# Fitting a Helical Minibinder to a Fructose PTS IIA Subunit

A site that mixes exposed hydrocarbon with charged side chains poses a chemical problem: a binder must cover the nonpolar surface while leaving each nearby charge either a partner or access to water. The fructose PTS transporter subunit IIA from Actinomycetota presented such a site, formed from helices, strands and loops.

Target sequence: MDLTIDDVTSTELIILDLDATERDAAIAEMADRLVAQGRISDRDAYVNAVLEREREGGGTGMEMGVAIPHAKSEAVNNASVAVARSDQGIDFGGDSEQPSTLLFLIAAPAGGDDLHVRLLSRLSRRLIHESFRQKLYDASSPDEVMETLREEVTL

Starting minibinder, 79 residues: NKGAVARALKRRLRETLKAFKKELITAEETDKEFDEVLDAFFEYHDEPTDDDWDIILKMIFKIFAYVEKKFEEREAANQ

The predicted pose of the binder on its target:
């Protein structure tokens, strides 16, 4: 199957002014966008799966201000990515010594092909580069974020 | 087995970082080596709930943060 970035995310899944100030609330707020767009059929099941993975793994905070909360779940209809910016930053634990300001919530259906891994790897390969992160910080609208994702992320 | 492959890829990352620190390879060559290791690692791992994924992703981000910092220091020194 030939996935493109448009198959996994959209402007409706991009939040440049995230309300949440804590990890669990941020995950829930981003998951609510996935629910609203029909990407997730059972909101609480998916959110609980992500939170459990966060607790078991010590968090998904990475260096350079990035967090990548993620889970496979039977509640996920289609592989999806929600994107959020948090100007103040949110503590996602992990190895990060700084709050996370770029958040990528990755949802994958249970079983089958390894779409979860593919999303993680393709996004991570761009996120480790400052030029990509800076374009996301400089974006003034979800449309600009989508344009950057289309140009930079090949699935 | 998957454990042996993960250990070999971690070793390759460390050796690449060592070569960069010794200035035996450029930042561009380092980037290319890391991309090849990332391709091999992500192609090998097909279980997204594996704790090894989380550990290796954190390691990769940490290494790139270090490389970016050292590259910026070298550029500043070349003023």
């Amino acid at each position: 199957m030939d996935l493109t970035i448009d198959d996994v995310t959209s402007t409706e899944l991009i939040i440049l002014d995230l309300d949440a100030t804590e990890r669990d609330a941020a995950i829930a707020e981003m998951a609510d966008r996935l629910v609203a767009q029909g990407r997730i059929s059972d909101r609480d099941a998916y959110v609980n799966a992500v939170l459990e993975r966060e607790r078991e793994g010590g968090g998904t905070g990475m260096e350079m201000g990035v967090a990548i909360p993620h889970a496979k779940s039977e509640a996920v209809n289609n592989a999806s990515v929600a994107v959020a910016r948090s100007d103040q930053g949110i503590d996602f634990g992990g190895d990060s010594e700084q709050p996370s300001t770029l958040l990528f919530l990755i949802a994958a259906p249970a079983g089958g092909d390894d779409l979860h891994v593919r999303l993680l790897s393709r996004l991570s390969r761009r996120l480790i580069h400052e030029s990509f992160r800076q374009k996301l910080y400089d974006a003034s609208s979800p449309d600009e974020v989508m344009e950057t994702l289309r140009e930079e992320v090949t699935l | 087995n998957k454990g042996a492959v993960a250990r070999a890829l971690k070793r390759r990352l460390r050796e690449t970082l060592k070569a960069f620190k010794k200035e035996l390879i450029t930042a561009e060559e380092t980037d290319k080596e890391f991309d090849e290791v990332l391709d091999a690692f992500f192609e090998y791992h097909d279980e997204p709930t594996d704790d090894d994924w989380d550990i290796i992703l954190k390691m990769i981000f940490k290494i790139f943060a270090y490389v970016e910092k050292k590259f910026e220091e070298r550029e500043a020194a070349n003023q």

All structures were computed, and each effect on binding was a prediction drawn from the modelled interface rather than a measurement. Each variant was made from the best design so far and compared with it. Substitutions always refer to the binder.

## Helix 3 and its neighbours

Lys62Tyr replaced a helix 3 lysine that lay against target Glu63. Its predicted effect on binding was unfavorable. The model could not place the variant reliably, so no contacts were available to explain the result.

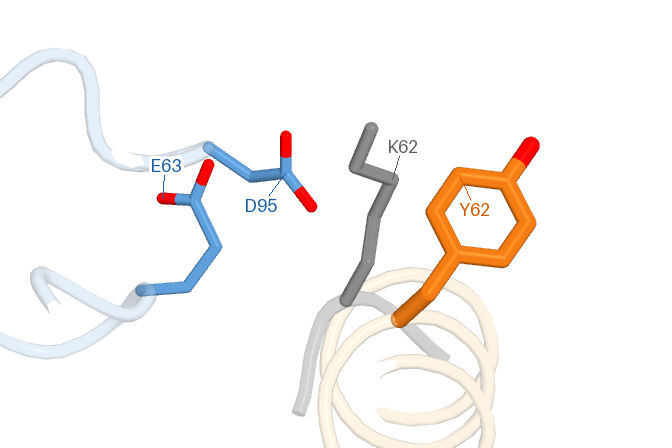
Lys62Tyr near target Glu63 and Asp95, with the old side chain in gray, the new one in orange and target residues in blue. Here and below, any dashes link polar atoms that lie close in one sampled model; only those that persist from model to model count as bonds in the text.

Asp35Val/Phe42Asn/Asp50Ser/Lys58Glu spanned helices 2 and 3. The two aspartates had grazed target Arg125 and Arg53, respectively, and the phenylalanine had met target Ser121. The lysine had hydrogen-bonded to the backbone of target Gly57 and Gly59 while resting on Met62 and Asp95. For this variant, the model expected binding to fall. Again no reliable pose emerged. Glutamate cannot donate lysine's hydrogen bonds and might repel target Asp95, but its share of the loss was not isolated.

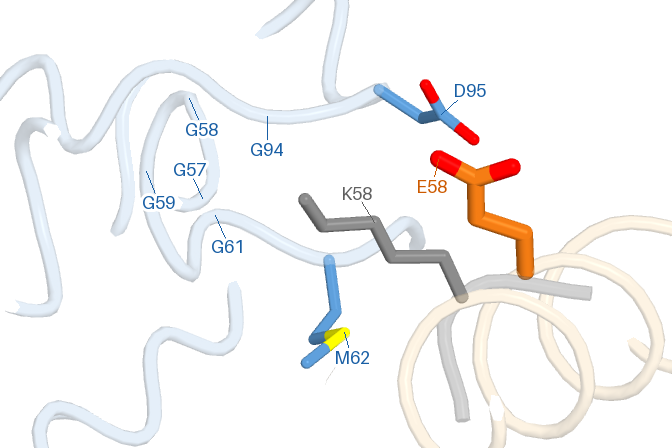
Lys58Glu, with the variant laid onto the earlier pose, near target Gly57, Gly59, Met62 and Asp95.

Thr49Ser altered a loop residue with no lasting target contact. It was predicted to leave affinity about as it was. Serine also stayed clear of the target, which probably made the missing methyl group unimportant. The starting design was retained.

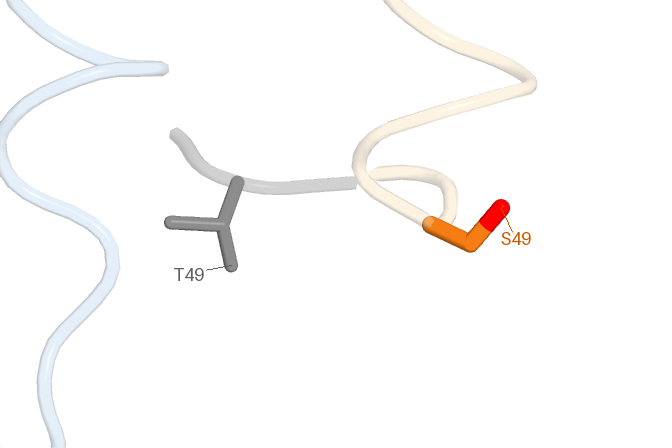
Thr49Ser, with the old binder laid onto the new pose and no target residue close enough to draw.

## Helix 2 and the target's arginine-rich helix

Phe41Leu/Phe42Ile replaced adjacent aromatic residues, of which only the second had steadily touched the target, at Ser121. The predicted effect was strongly favorable. Binder Ile42 lay against target Arg118, Ser121 and Arg122, while binder Leu41 only brushed target Val117 and Ser121. Target Arg125 exchanged its salt bridge with binder Asp39 for one with Asp31, and binder Phe34 and Leu38 gained contacts. The smaller side chains may have let the helices settle together, although neither substitution was tested alone. This became the best design so far.

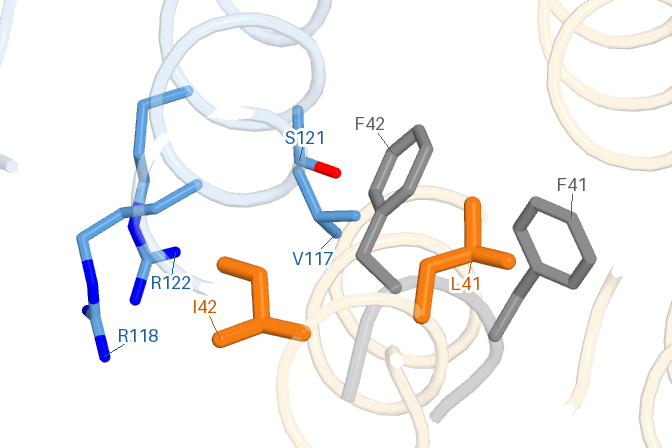
Phe41Leu/Phe42Ile beside target Val117, Arg118, Ser121 and Arg122.

Asp35Glu/Leu38Asp/Ile42Phe/His45Arg ran along the same face. The aspartate had paired with target Arg125, the leucine and isoleucine had covered the target helix between Arg118 and Arg125, and the histidine had touched target Asp113, Asp114 and Val117. For this combination, the model expected binding to fall. Binder Asp38 and Arg45 formed salt bridges with target Arg122 and Asp114, respectively, but the restored phenylalanine made only glancing contact. The new ion pairs apparently did not repay the loss of close nonpolar packing.

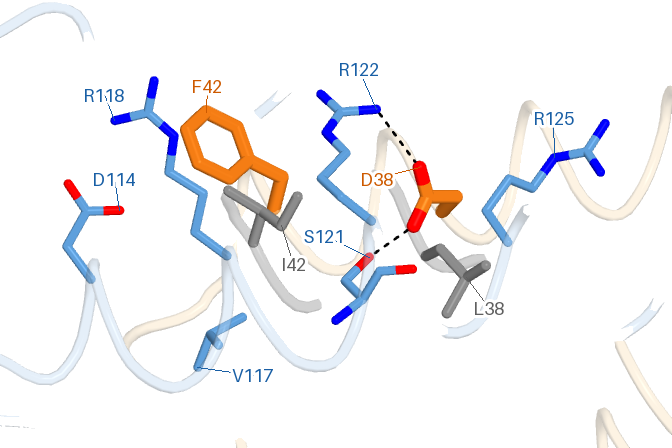
Leu38Asp and Ile42Phe facing target Arg118, Ser121, Arg122 and Arg125.

Leu38Pro changed only the leucine resting on target Ser121 and Arg125. It was predicted to weaken affinity greatly. Proline touched target Ser121 and Arg122, but binder Asp35, Ile42 and His45 each lost a contact. Because proline lacks the amide hydrogen that a helix needs, it probably distorted this face.

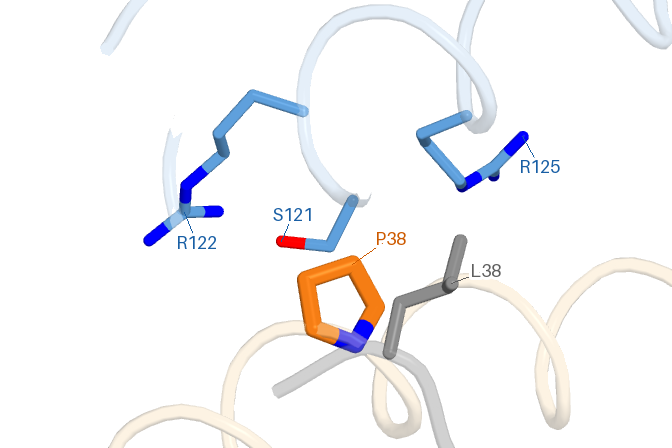
Leu38Pro beside target Ser121, Arg122 and Arg125.

## Across the two contact helices

Asp31Glu/Trp53Arg/Lys58Pro/Ala65Asn involved both helices. The aspartate had bonded to target Arg125 and His129, and the tryptophan had covered target Val117 and Leu120. The lysine had held the target's glycine-rich loop, and the alanine had met target Glu63 and Met64. The predicted effect was strongly unfavorable. Binder Pro58 kept only its contact with target Met62, the new arginine missed target Leu120, and the glutamate did not pair with target Arg125. Lost backbone hydrogen bonds and a proline within helix 3 were plausible causes, though not separable from the rest.

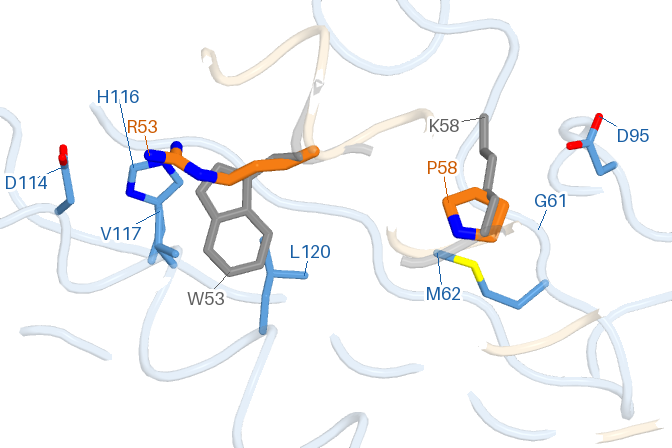
Lys58Pro and Trp53Arg near target Met62, Asp95, Val117 and Leu120.

Asp39Glu/Asp54Gly replaced one aspartate paired with target Arg122 and another that paired with target Arg53 and hydrogen-bonded to His70. For this pair, the model expected binding to fall. Glutamate preserved the first salt bridge, whereas glycine made no steady contact. Glycine therefore seemed the likelier cause, especially as it also tends to destabilize helices.

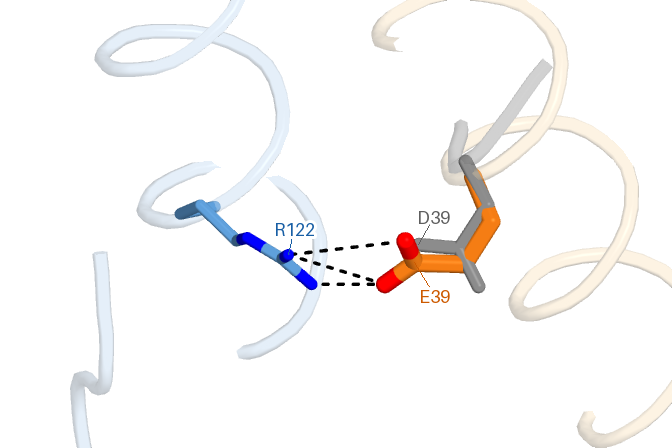
Asp39Glu beside target Arg122.

## Helix 3 and the target's loops

Phe64Arg replaced a ring lying against target Ile128 and His129. It was predicted to improve affinity. Arginine kept the contact with target Ile128, reached target Met64 and hydrogen-bonded to target His129, while binder Asp31 gave up its bonds to target Arg125 and His129. A long aliphatic stem with a polar tip probably suited this boundary between nonpolar and polar surface. The substitution was carried forward.

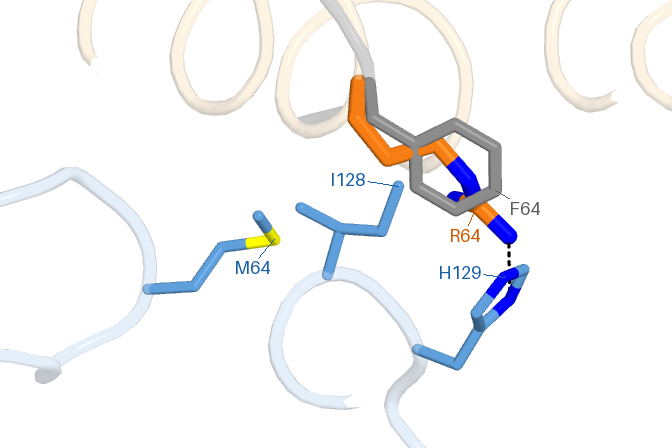
Phe64Arg among target Met64, Ile128 and His129.

Leu38Tyr/Asp54Ala/Lys58Gln/Lys62Leu replaced the leucine on target Ser121, Ser124 and Arg125, the aspartate bonded to target Arg53 and His70, the lysine at the glycine-rich loop, and a lysine grazing target Glu63 and Asp95. The predicted effect was strongly unfavorable. Tyrosine hydrogen-bonded to target Ser124, glutamine bonded to the backbone of target Gly59 and Gly61, and leucine met target Glu63. Alanine, however, only brushed target His70. The neutral hydrogen bonds may have been poor replacements for charged interactions.

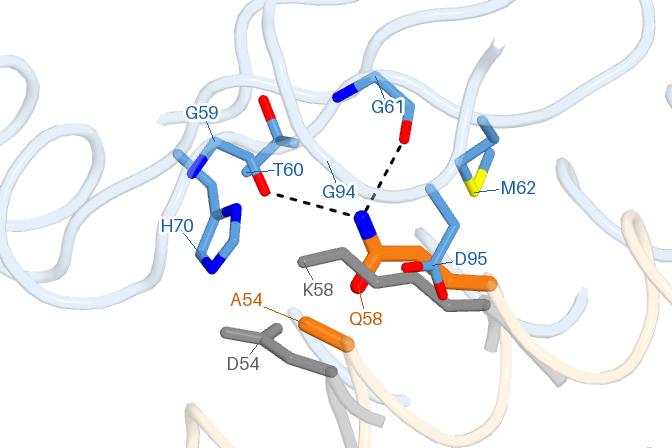
Lys58Gln and Asp54Ala near target Gly59, Gly61, Met62 and His70.

Glu72Lys reversed a negative charge that sat near target Glu130. It was predicted to leave affinity essentially unchanged. Lysine did form a salt bridge with that glutamate, but ion pairs at an interface rim are often screened by water, which may explain the lack of benefit. It was not retained at this step.

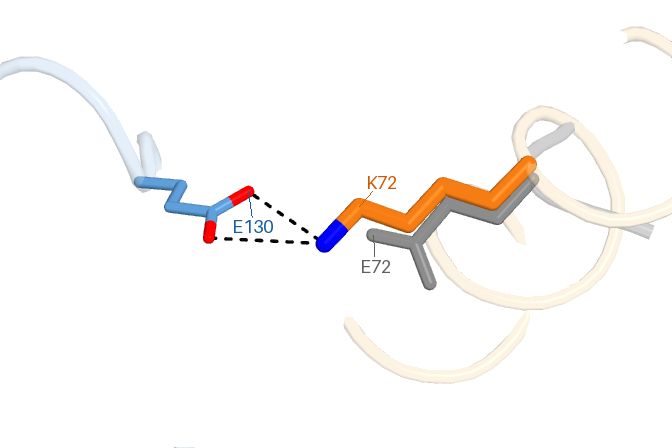
Glu72Lys beside target Glu130.

Asp50Leu/Leu57Pro/Lys58Leu/Ala65Lys lay wholly in helix 3. The aspartate had paired with target Arg53 and Lys72, the leucine had touched target Leu120, the lysine had held the glycine-rich loop, and the alanine had met target Glu63 and Met64. For this variant, the model expected binding to fall. Binder Lys65 gained salt bridges to target Glu63 and Glu97, but the two new leucines made none of their predecessors' polar bonds. Proline still touched target Leu120, yet may have strained the helix.

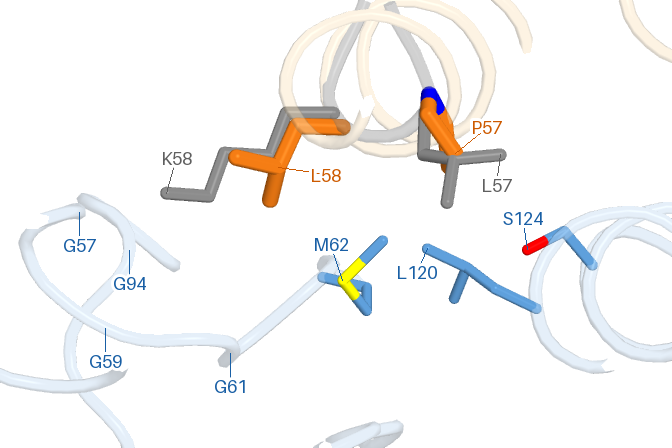
Lys58Leu and Leu57Pro near target Gly57, Gly59, Met62 and Leu120.

## The edges of the interface

Pro48Ile changed a loop residue without a steady target partner. It was predicted to leave affinity about the same. Isoleucine found no partner either, and the shifts in contacts elsewhere apparently mattered little.

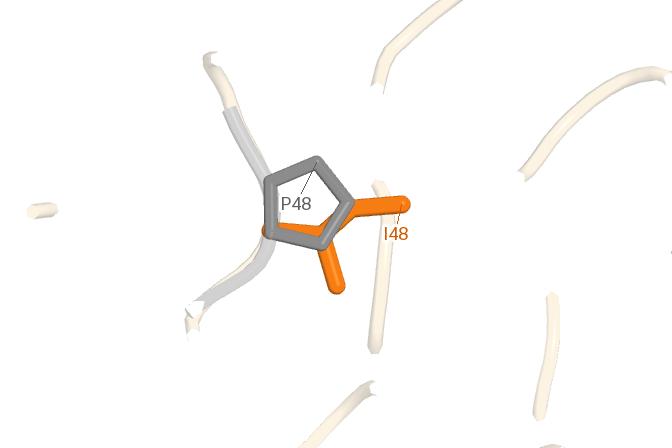
Pro48Ile, with no target residue close enough to draw.

Leu41Tyr/Glu68His replaced a leucine grazing target Val117 and Ser121, and a glutamate that paired with target Arg133 while lying near Glu130. The predicted effect was unfavorable. Histidine lost the salt bridge, and although tyrosine lay against target Val117, binder Ile42 lost contact with target Arg122. Either the missing ion pair or renewed aromatic bulk at binder position 41 could have been responsible.

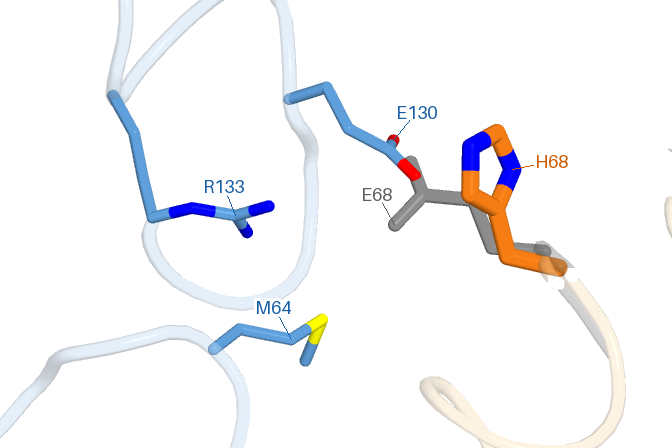
Glu68His near target Met64, Glu130 and Arg133.

Phe34Leu/Trp53Thr/Phe71Met/Glu72Lys combined the charge reversal near target Glu130 with the removal of three aromatic side chains. Binder Phe34 had touched target Ile128, binder Trp53 had lain on target His116 and Val117, and binder Phe71 had lacked a steady contact. The combination was predicted to improve affinity. Leucine and threonine only skimmed target Ile128 and Leu120, respectively, and methionine stayed clear. Lysine paired with target Glu130, and target Arg53 switched partners from binder Asp50 to Asp51. Since Glu72Lys alone had been neutral, the other substitutions probably contributed, but the contacts did not show how. This became the best design so far.

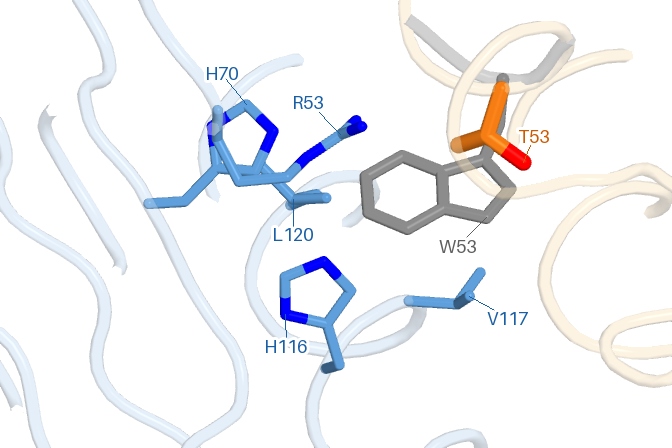
Trp53Thr near target His116, Val117 and Leu120.

Asp51Glu/Lys62Ala replaced residues salt-bridged to target Arg53 and Asp95, respectively. For this pair, the model expected binding to hold. Both bridges disappeared, and alanine merely grazed target Glu63, suggesting that neither ion pair was essential. The substitutions were not kept.

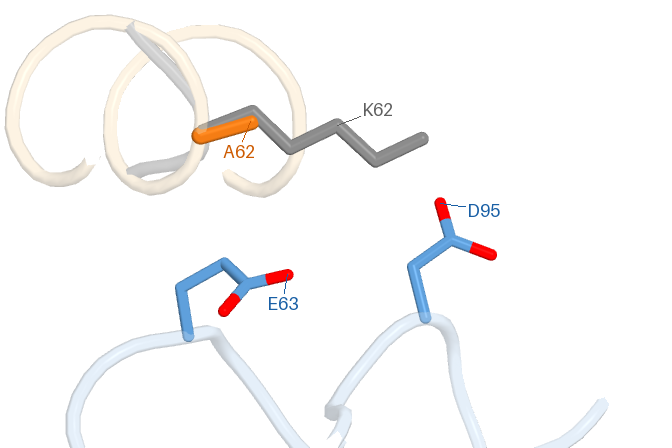
Lys62Ala near target Glu63 and Asp95.

## What the site asks of a binder

The best design overall carried Phe34Leu/Phe41Leu/Phe42Ile/Trp53Thr/Phe64Arg/Phe71Met/Glu72Lys. Its interface was modelled with confidence, and its predicted binding was far better than that of the start.

Final sequence: NKGAVARALKRRLRETLKAFKKELITAEETDKELDEVLDALIEYHDEPTDDDTDIILKMIFKIRAYVEKKMKEREAANQ

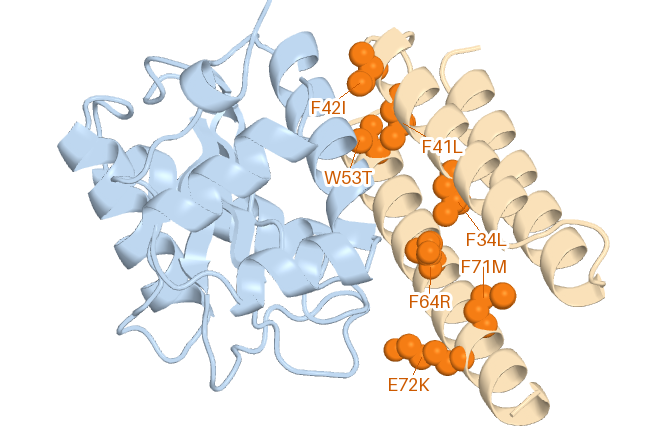
The final complex, with the target in pale blue, the binder in pale orange and side chains that differ from the start as orange spheres.

On binder helix 2, the predictions favored aliphatic side chains, Leu38 and the Leu41/Ile42 pair, facing the target helix around Ser121. On helix 3, binder Phe61 covered a hydrophobic patch that included target Met62, Met64, Val66, Ile68, Leu127 and Ile128, although no variant tested it. Beside that patch, arginine was preferred to phenylalanine at binder position 64.

The predictions also favored keeping binder Asp54 against target Arg53 and His70, binder Lys58 at the glycine-rich loop, and binder Glu68 against target Arg133. Every variant that changed one of these fared worse, though always with other substitutions present. Binder loop positions 48 and 49 tolerated the changes tried.

The features to avoid, by these predictions, were proline within the contact helices and, less certainly, aromatic bulk at binder positions 41, 42 and 62. An added salt bridge or hydrogen bond was no assurance of better predicted binding, particularly when existing packing or charged contacts were lost in exchange.